Biochemist: The target is an ABC transporter from Bacillales, possibly just one domain of it, and the starting design is a 77-residue minibinder.

Target: MITIEHLNKTYRKGVKALTDISLQLDTGMTGLLGPNGAGKTTLMRILSTLLAPTSGKITVNGIPLERPEEVRRLIGYLPQHFHIYPQLTGRDYLDYVAVMKGITDRMARQREIARLLETVNLQDKADMKVRTYSGGMKQRIGIAQALLGSPDVLVVDEPTSGLDPQERVRFRNVLTRFSINRTVLLSTHIVADIESNCRHIA

Starting binder: MKIEIDEDDAEELVKELARELKKKHDLEISPEAFFYGYGVDLDDFGLVLVEIRGFYLPVPKKARKLVEKILEKWKNR

Modelled complex:
Amino acid sequence: MITIEHLNKTYRKGVKALTDISLQLDTGMTGLLGPNGAGKTTLMRILSTLLAPTSGKITVNGIPLERPEEVRRLIGYLPQHFHIYPQLTGRDYLDYVAVMKGITDRMARQREIARLLETVNLQDKADMKVRTYSGGMKQRIGIAQALLGSPDVLVVDEPTSGLDPQERVRFRNVLTRFSINRTVLLSTHIVADIESNCRHIA
Amino acid sequence: MKIEIDEDDAEELVKELARELKKKHDLEISPEAFFYGYGVDLDDFGLVLVEIRGFYLPVPKKARKLVEKILEKWKNR
Repeated sequence: MITIEHLNKTYRKGVKALTDISLQLDTGMTGLLGPNGAGKTTLMRILSTLLAPTSGKITVNGIPLERPEEVRRLIGYLPQHFHIYPQLTGRDYLDYVAVMKGITDRMARQREIARLLETVNLQDKADMKVRTYSGGMKQRIGIAQALLGSPDVLVVDEPTSGLDPQERVRFRNVLTRFSINRTVLLSTHIVADIESNCRHIA
Repeated sequence: MKIEIDEDDAEELVKELARELKKKHDLEISPEAFFYGYGVDLDDFGLVLVEIRGFYLPVPKKARKLVEKILEKWKNR
């Protein structure tokens, strides 16, 4: 559960990316719909502890963002744009990310990685170099890295941009299953962008 | 390797790192991933860690000297 109270973010030169945002995110999947440049990415970066807010209070499962190392243990983050060094295999990538997330036992790490590869249906391609991966395969490995360590909260920024329809369905099924007992925040501008009740975040 | 730097300067540093790594080593970086570095050595993966404001950026070893030069420049500002 994420609690946000009076969140503001002003960048240098006075650009106000977020103004007085208050909301609560419970277990399940919450979609953040809005145009690009409406502050969605800024909000997600703050929730992922990559940016500090200008003011306001945020807690993740009761832990304040002022304790970022504890919050990061609870959060998996998939940014809109990310790169994987092409000489690595998908398994190598997940392995070094797991080491960086503090999963130091090799056997525990290998089990978790095998499970996640099956979850994203990439187990048969895991030992191929990432330079051979399609965009959909790279997105699936990105989801797997965000799920490493079984986080309580998953923050996903524009995850279906550039995926074909079959991959979009597969991706949404993974997120829906993950959200049963966890919080998933999903940013998108696809499909319902023009709905009359679109939320505007500035 | 590590540098202590404020948020605004860190953003500019990351932009310079991305630019120079692409230009001189044809490497693209992903600074948005947040990780915990517990004194972890990524040598087995051919990577070195660059710590910027408590965030960790893994970079291939071949770019180590370029990264060290850029960080040294920023430390002396």

How does the binder sit?

Structural biologist: Its loops and two strands cover a largely hydrophobic patch around target Tyr85, Tyr96, Val99 and Met100. Binder Phe55 rests against target Leu50 and Arg72, while binder Glu7 and Glu32 form salt bridges with target Lys9 and Arg45, respectively. Every structure and outcome here is a computed prediction, not a laboratory measurement.

Biochemist: What does E11K+E32R+Y36N do?

Structural biologist: The modelled interface deteriorates sharply, and the binder has no reliable placement. Binder Glu32 paired with target Arg45, so arginine there may turn attraction into repulsion. Asparagine also removes the ring that lay against target Arg72. Their separate effects are unknown.

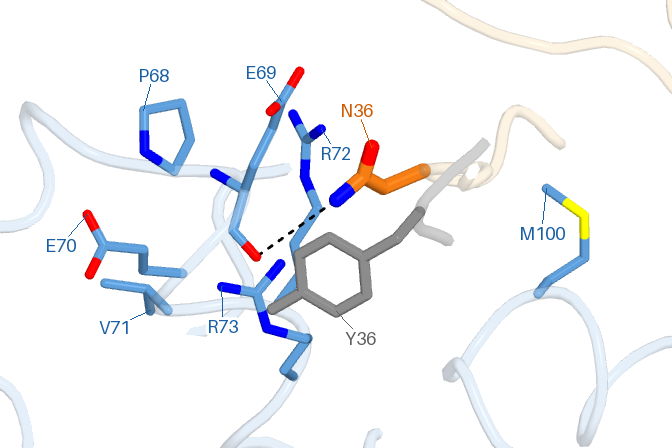
Y36N near target Arg72, Arg73 and Met100, with the old side chain gray, the new one orange and target residues blue. Each close-up shows one of several predicted models, with close polar atoms joined by dashes; a bond that most other predictions lack is treated as absent in the text.

Biochemist: And E32K+Y56F?

Structural biologist: Predicted binding is weaker, with an uncertain pose. Binder Tyr56 only grazed target Met100, so the likelier cause is another positive charge facing target Arg45.

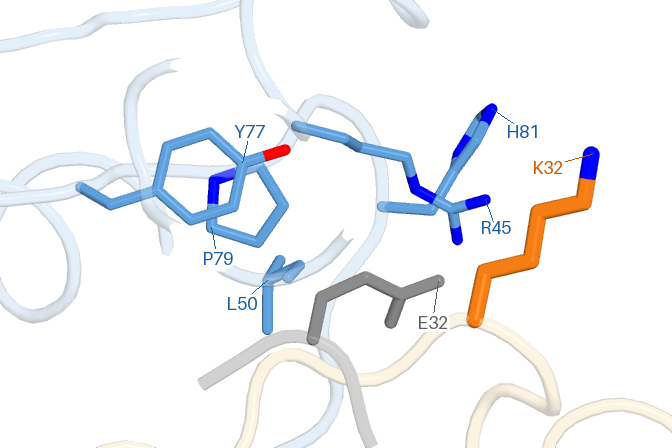
E32K, overlaid on the earlier design's pose, near target Arg45, Leu50 and Pro79.

Biochemist: How does F34A+L42F fare?

Structural biologist: It is strongly disfavored by the calculation, which settles on no dependable pose. Binder Leu42 nestled among target Tyr96, Val99 and Met100, where a rigid ring may not fit. Binder Phe34 hardly contacted the target, but might support its own loop.

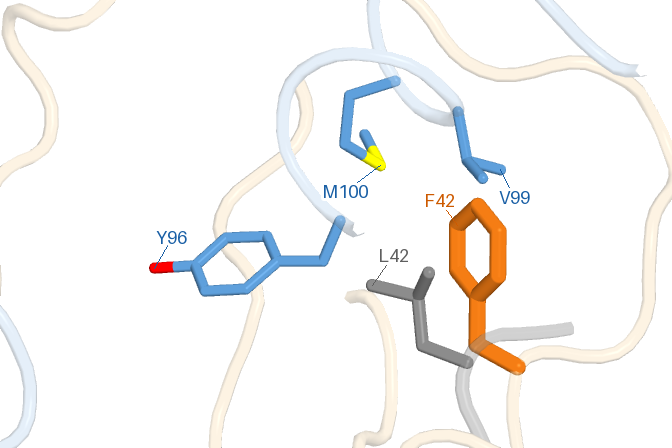
L42F beside target Tyr96, Val99 and Met100.

Biochemist: What about L49H+P60K?

Structural biologist: This is predicted to weaken binding greatly, leaving the placement unresolved. Binder Leu49 on the first strand touched target Met100, and Pro60 on the second met target Tyr85. Polar replacements probably suit those nonpolar contacts poorly.

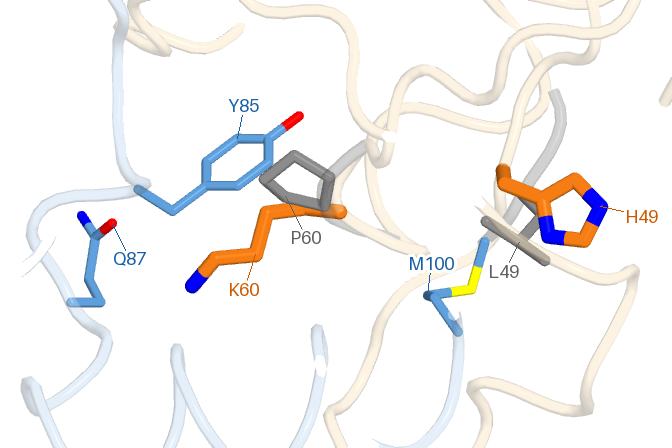
L49H and P60K with target Tyr85, Gln87 and Met100.

Biochemist: What happens with D8E+E32D+F35I+F45Y?

Structural biologist: The modelled interface improves, and this variant becomes the reference. On the binder's first helix, the longer Glu8 adds a salt bridge and a hydrogen bond to target Arg12. In the binder's loops, Tyr45 gains a hydrogen bond to target Asp95, Asp32 keeps the bridge to target Arg45, and Ile35 retains target Met100 but loses Val97. The new polar contacts plausibly help, though no substitution is isolated.

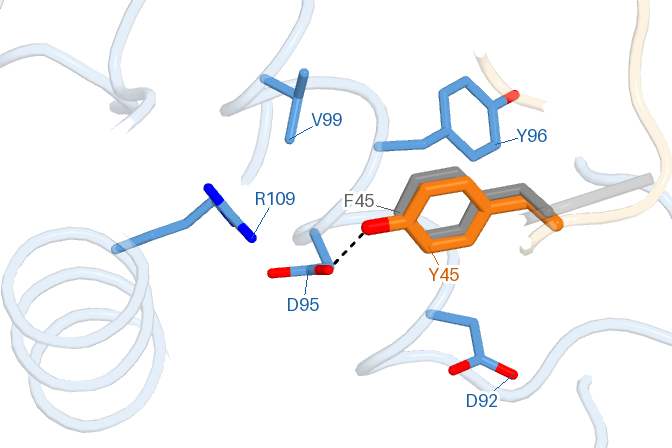
F45Y among target Asp92, Asp95 and Tyr96.

Biochemist: And E7S+F34Y+Y36W+Y38Q?

Structural biologist: Predicted binding is essentially unchanged, so the reference stays. Binder Ser7 gives up the bridge to target Lys9, but binder Glu8 picks it up. Binder Tyr34 reaches target Leu50, and binder Trp36 extends to target Arg73 and Lys101. Binder Gln38 trades packing against target Lys101 and Gly102 for Met100. Gains and losses may cancel.

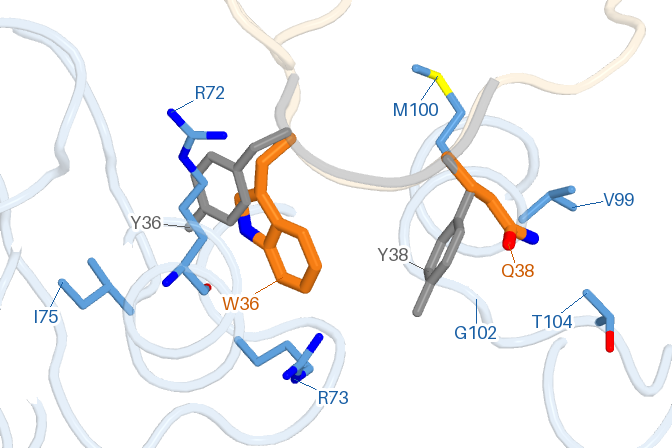
Y36W and Y38Q near target Arg72, Arg73 and Met100.

Biochemist: What comes of D32P+Y45F+P58N?

Structural biologist: Predicted binding is much weaker, and no trustworthy pose emerges. The binder loses the charge facing target Arg45, the hydroxyl suited to target Asp95 and the proline ring against target Tyr96. The starting design accommodated Phe45, so I suspect the proline changes, which could reshape the backbone.

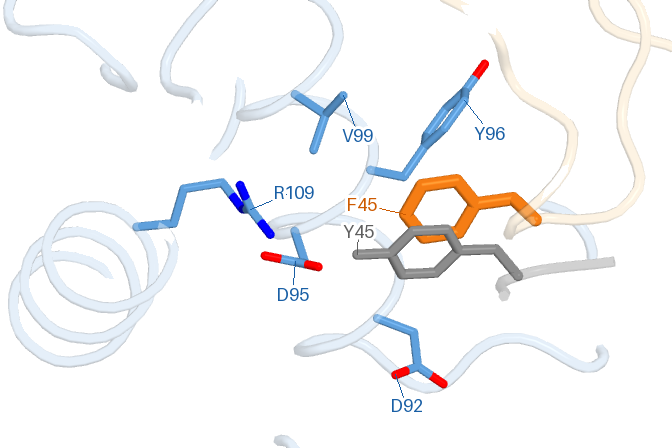
Y45F near target Asp92, Asp95 and Tyr96.

Biochemist: How about S30N+P60W?

Structural biologist: The calculation disfavors it. Binder Asn30 keeps serine's hydrogen bond to the backbone of target His81, but exchanges packing against target Phe82 for His81 and His83. Binder Trp60 still meets target Tyr85, adding a backbone hydrogen bond there and contact with target Gln87. These contacts don't explain the decline.

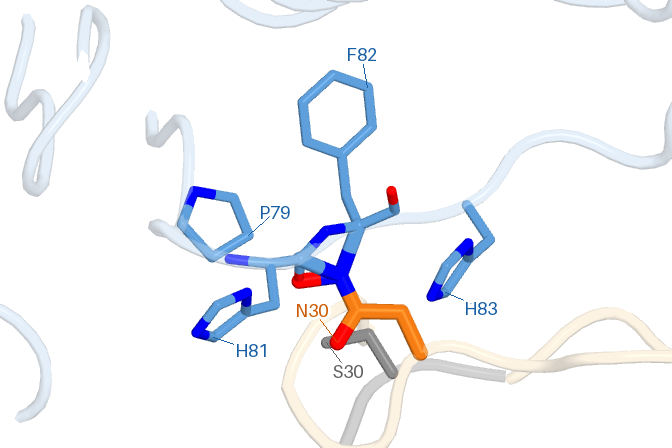
S30N beside target His81, Phe82 and His83.

Biochemist: And D9W+Y38H+L49A?

Structural biologist: The modelled interface deteriorates. Binder Trp9 loses aspartate's salt bridge to target Arg12 and finds no lasting partner. Binder His38 keeps its backbone bond to target Met100 but lets go of Lys101, while the short binder Ala49 scarcely reaches that methionine. Lost charge pairing and thinner packing could both matter.

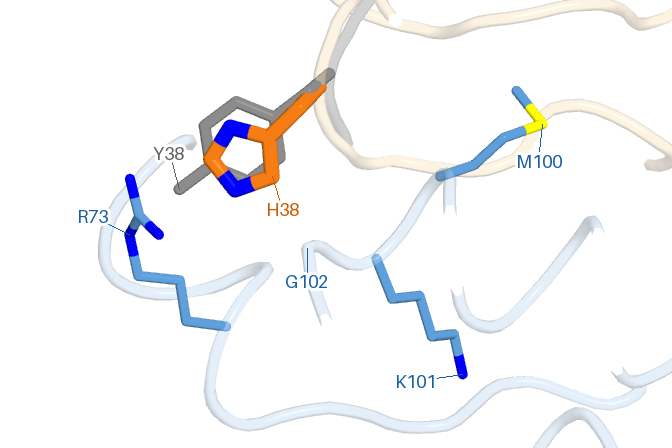
Y38H near target Met100, Lys101 and Gly102.

Biochemist: What does A33Q+Y38R do?

Structural biologist: It is predicted to strengthen binding and becomes the reference. Binder Ala33 had no stable contact, whereas the longer, polar glutamine lies against target Phe82 and His83 and hydrogen-bonds to the latter's backbone. Binder Arg38 preserves the backbone bond to target Met100 but sheds tyrosine's packing. Gln33 looks the likelier contributor, though it never appears alone.

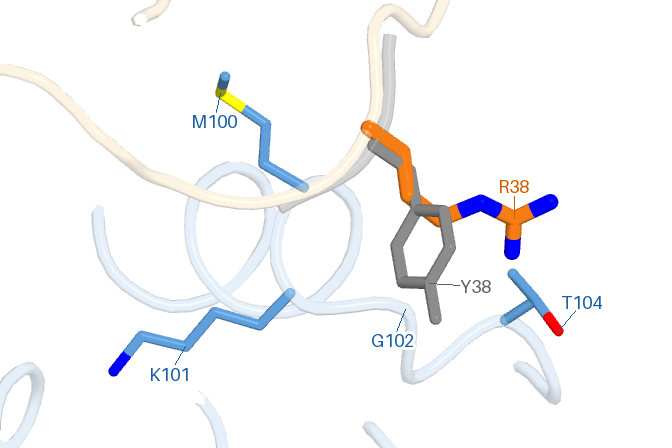
Y38R near target Met100, Lys101 and Thr104.

Biochemist: And E11V+V14R+D32L?

Structural biologist: Predicted binding is stronger, so this is the new reference. Binder Leu32 gives up the salt bridge but still packs against target Arg45 and Leu50, and exchanges Pro79 for Tyr77. On the binder's first helix, Val11 rests against target Arg45, which glutamate only brushed, and Arg14 just skims target Leu50. Nonpolar packing around the target arginine seems able to replace charge pairing.

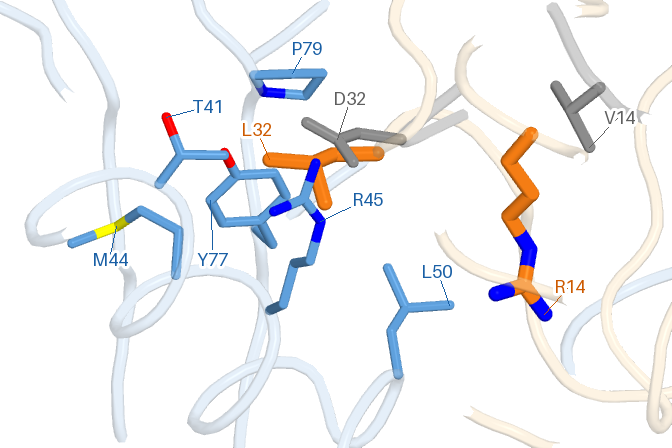
D32L and V14R near target Arg45, Leu50 and Tyr77.

Biochemist: How does E8R+L27S+F55M turn out?

Structural biologist: The modelled interface deteriorates badly, with no credible placement. Binder Glu8 bridged target Lys9 and Arg12, both of which would be expected to repel arginine. The binder also loses the leucine against target His83 and the ring against target Leu50 and Arg72.

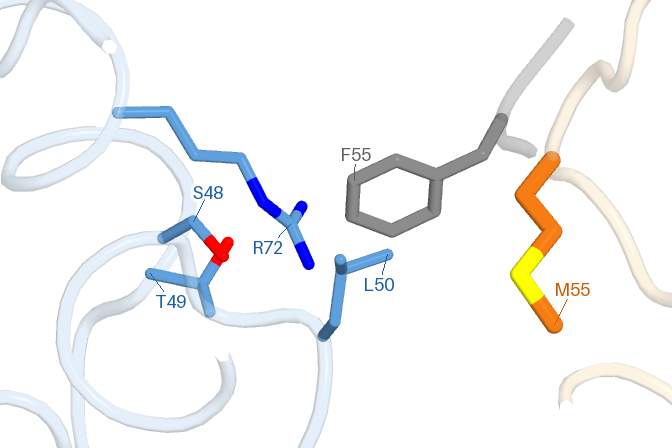
F55M, overlaid on the earlier design's pose, near target Thr49, Leu50 and Arg72.

Biochemist: What about G39S+P58I?

Structural biologist: The calculation strongly disfavors the pair and leaves the pose uncertain. Binder Pro58 lay against target Tyr96 and made a backbone hydrogen bond to target Tyr85, a geometry isoleucine might disturb. Binder Gly39 had no persistent contact, but its flexibility may matter to the loop.

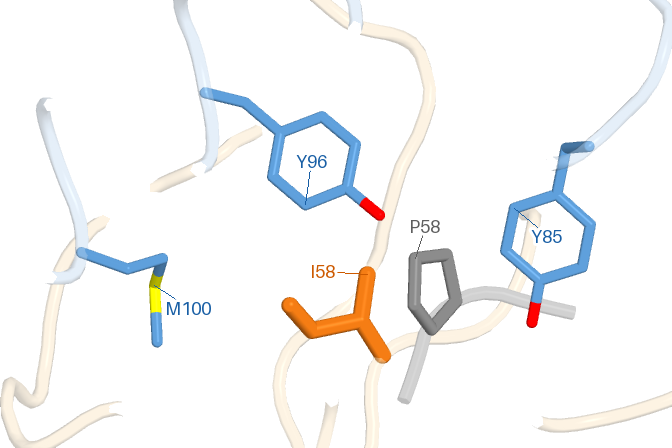
P58I beside target Tyr85, Tyr96 and Met100.

Biochemist: And E8L+V40M+Y56T?

Structural biologist: Predicted binding is far weaker, and the binder shifts. Its Leu8 cannot form glutamate's salt bridges and only grazes target Arg12, while its Asp6 and Glu7 also lose contacts. Binder Met40 still meets target Val99 and Met100, and position 56 remains marginal, so the missing charge is the leading suspect.

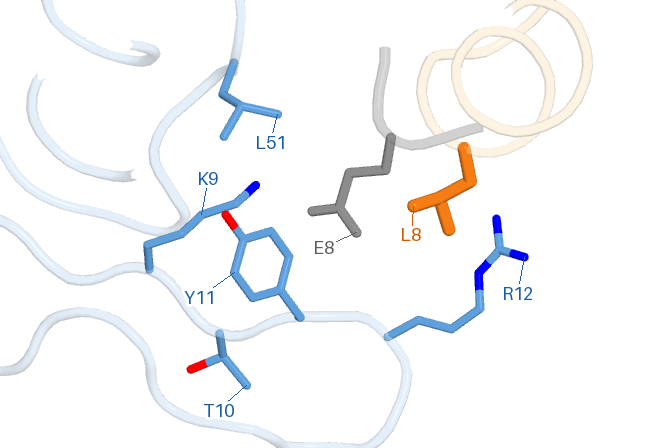
E8L near target Lys9, Tyr11 and Arg12.

Biochemist: What happens with Y45H+F55G+P58Y?

Structural biologist: It is predicted to weaken binding severely, and no pose is convincing. In the reference, binder Tyr45 lies against target Gln87, Leu88 and Asp92 and hydrogen-bonds to that aspartate, which histidine may be too short to reach. Binder Phe55's ring and Pro58's constraint disappear too, so the cause is unclear.

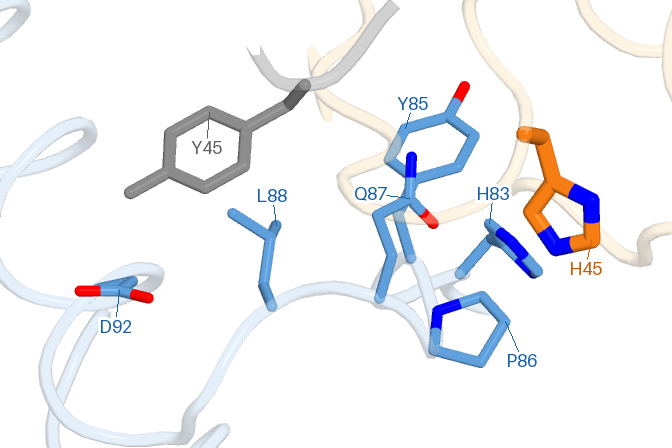
Y45H, overlaid on the earlier design's pose, near target Gln87, Leu88 and Asp92.

Biochemist: And I29M+L32F+I35L+R38E?

Structural biologist: The modelled interface deteriorates greatly as the pose shifts. Binder Phe32 keeps target Tyr77 and gains Pro79, but leaves Arg45 and Leu50. Binder Leu35 moves from the patch around target Met100 to Leu50 and Arg72. Binder Glu38 loses the backbone bond to target Met100, and neither it nor binder Met29 holds a steady contact. Altered side-chain shapes may have displaced the loop.

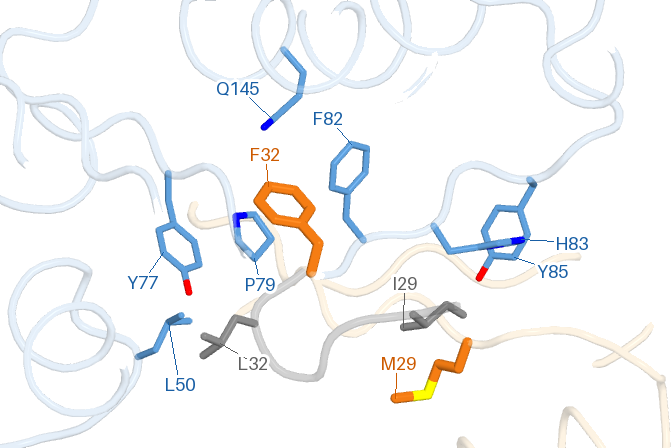
L32F and I29M near target Tyr77, Pro79 and His83.

Biochemist: Which design is best overall?

Structural biologist: The reference established by E11V+V14R+D32L. Relative to the start, it carries D8E+E11V+V14R+E32L+A33Q+F35I+Y38R+F45Y. Its interface is confidently modelled, and its predicted binding is far stronger.

Final binder: MKIEIDEEDAVELRKELARELKKKHDLEISPLQFIYGRGVDLDDYGLVLVEIRGFYLPVPKKARKLVEKILEKWKNR

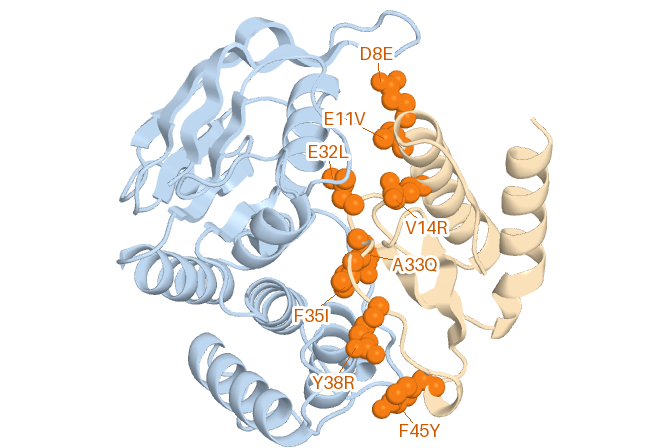
The final complex, with the target pale blue, the binder pale orange and side chains that differ from the start as orange spheres.

Biochemist: So what does this target want from a binder?

Structural biologist: Since substitutions came in groups, preferences at single positions are inferences. The predictions favor acidic binder residues, especially Glu8 and Asp9, facing target Lys9 and Arg12. Around target Arg45, they favor binder Val11 and Leu32, although an acid at 32 is also accommodated.

The patch around target Tyr96, Val99 and Met100 suits aliphatic side chains at binder positions 35, 40, 42 and 49, with a backbone hydrogen bond from position 38. Binder Phe55 covers target Leu50 and Arg72, and binder Pro58 and Pro60 sit against target Tyr85. Binder Gln33 and Tyr45 combine packing with hydrogen bonds, to target His83 and Asp92 respectively.

The calculation disfavors variants that put a positive charge, proline or phenylalanine at binder position 32, remove the acid at 8 or 9, put phenylalanine at 42, or replace Leu49, Phe55, Pro58 or Pro60.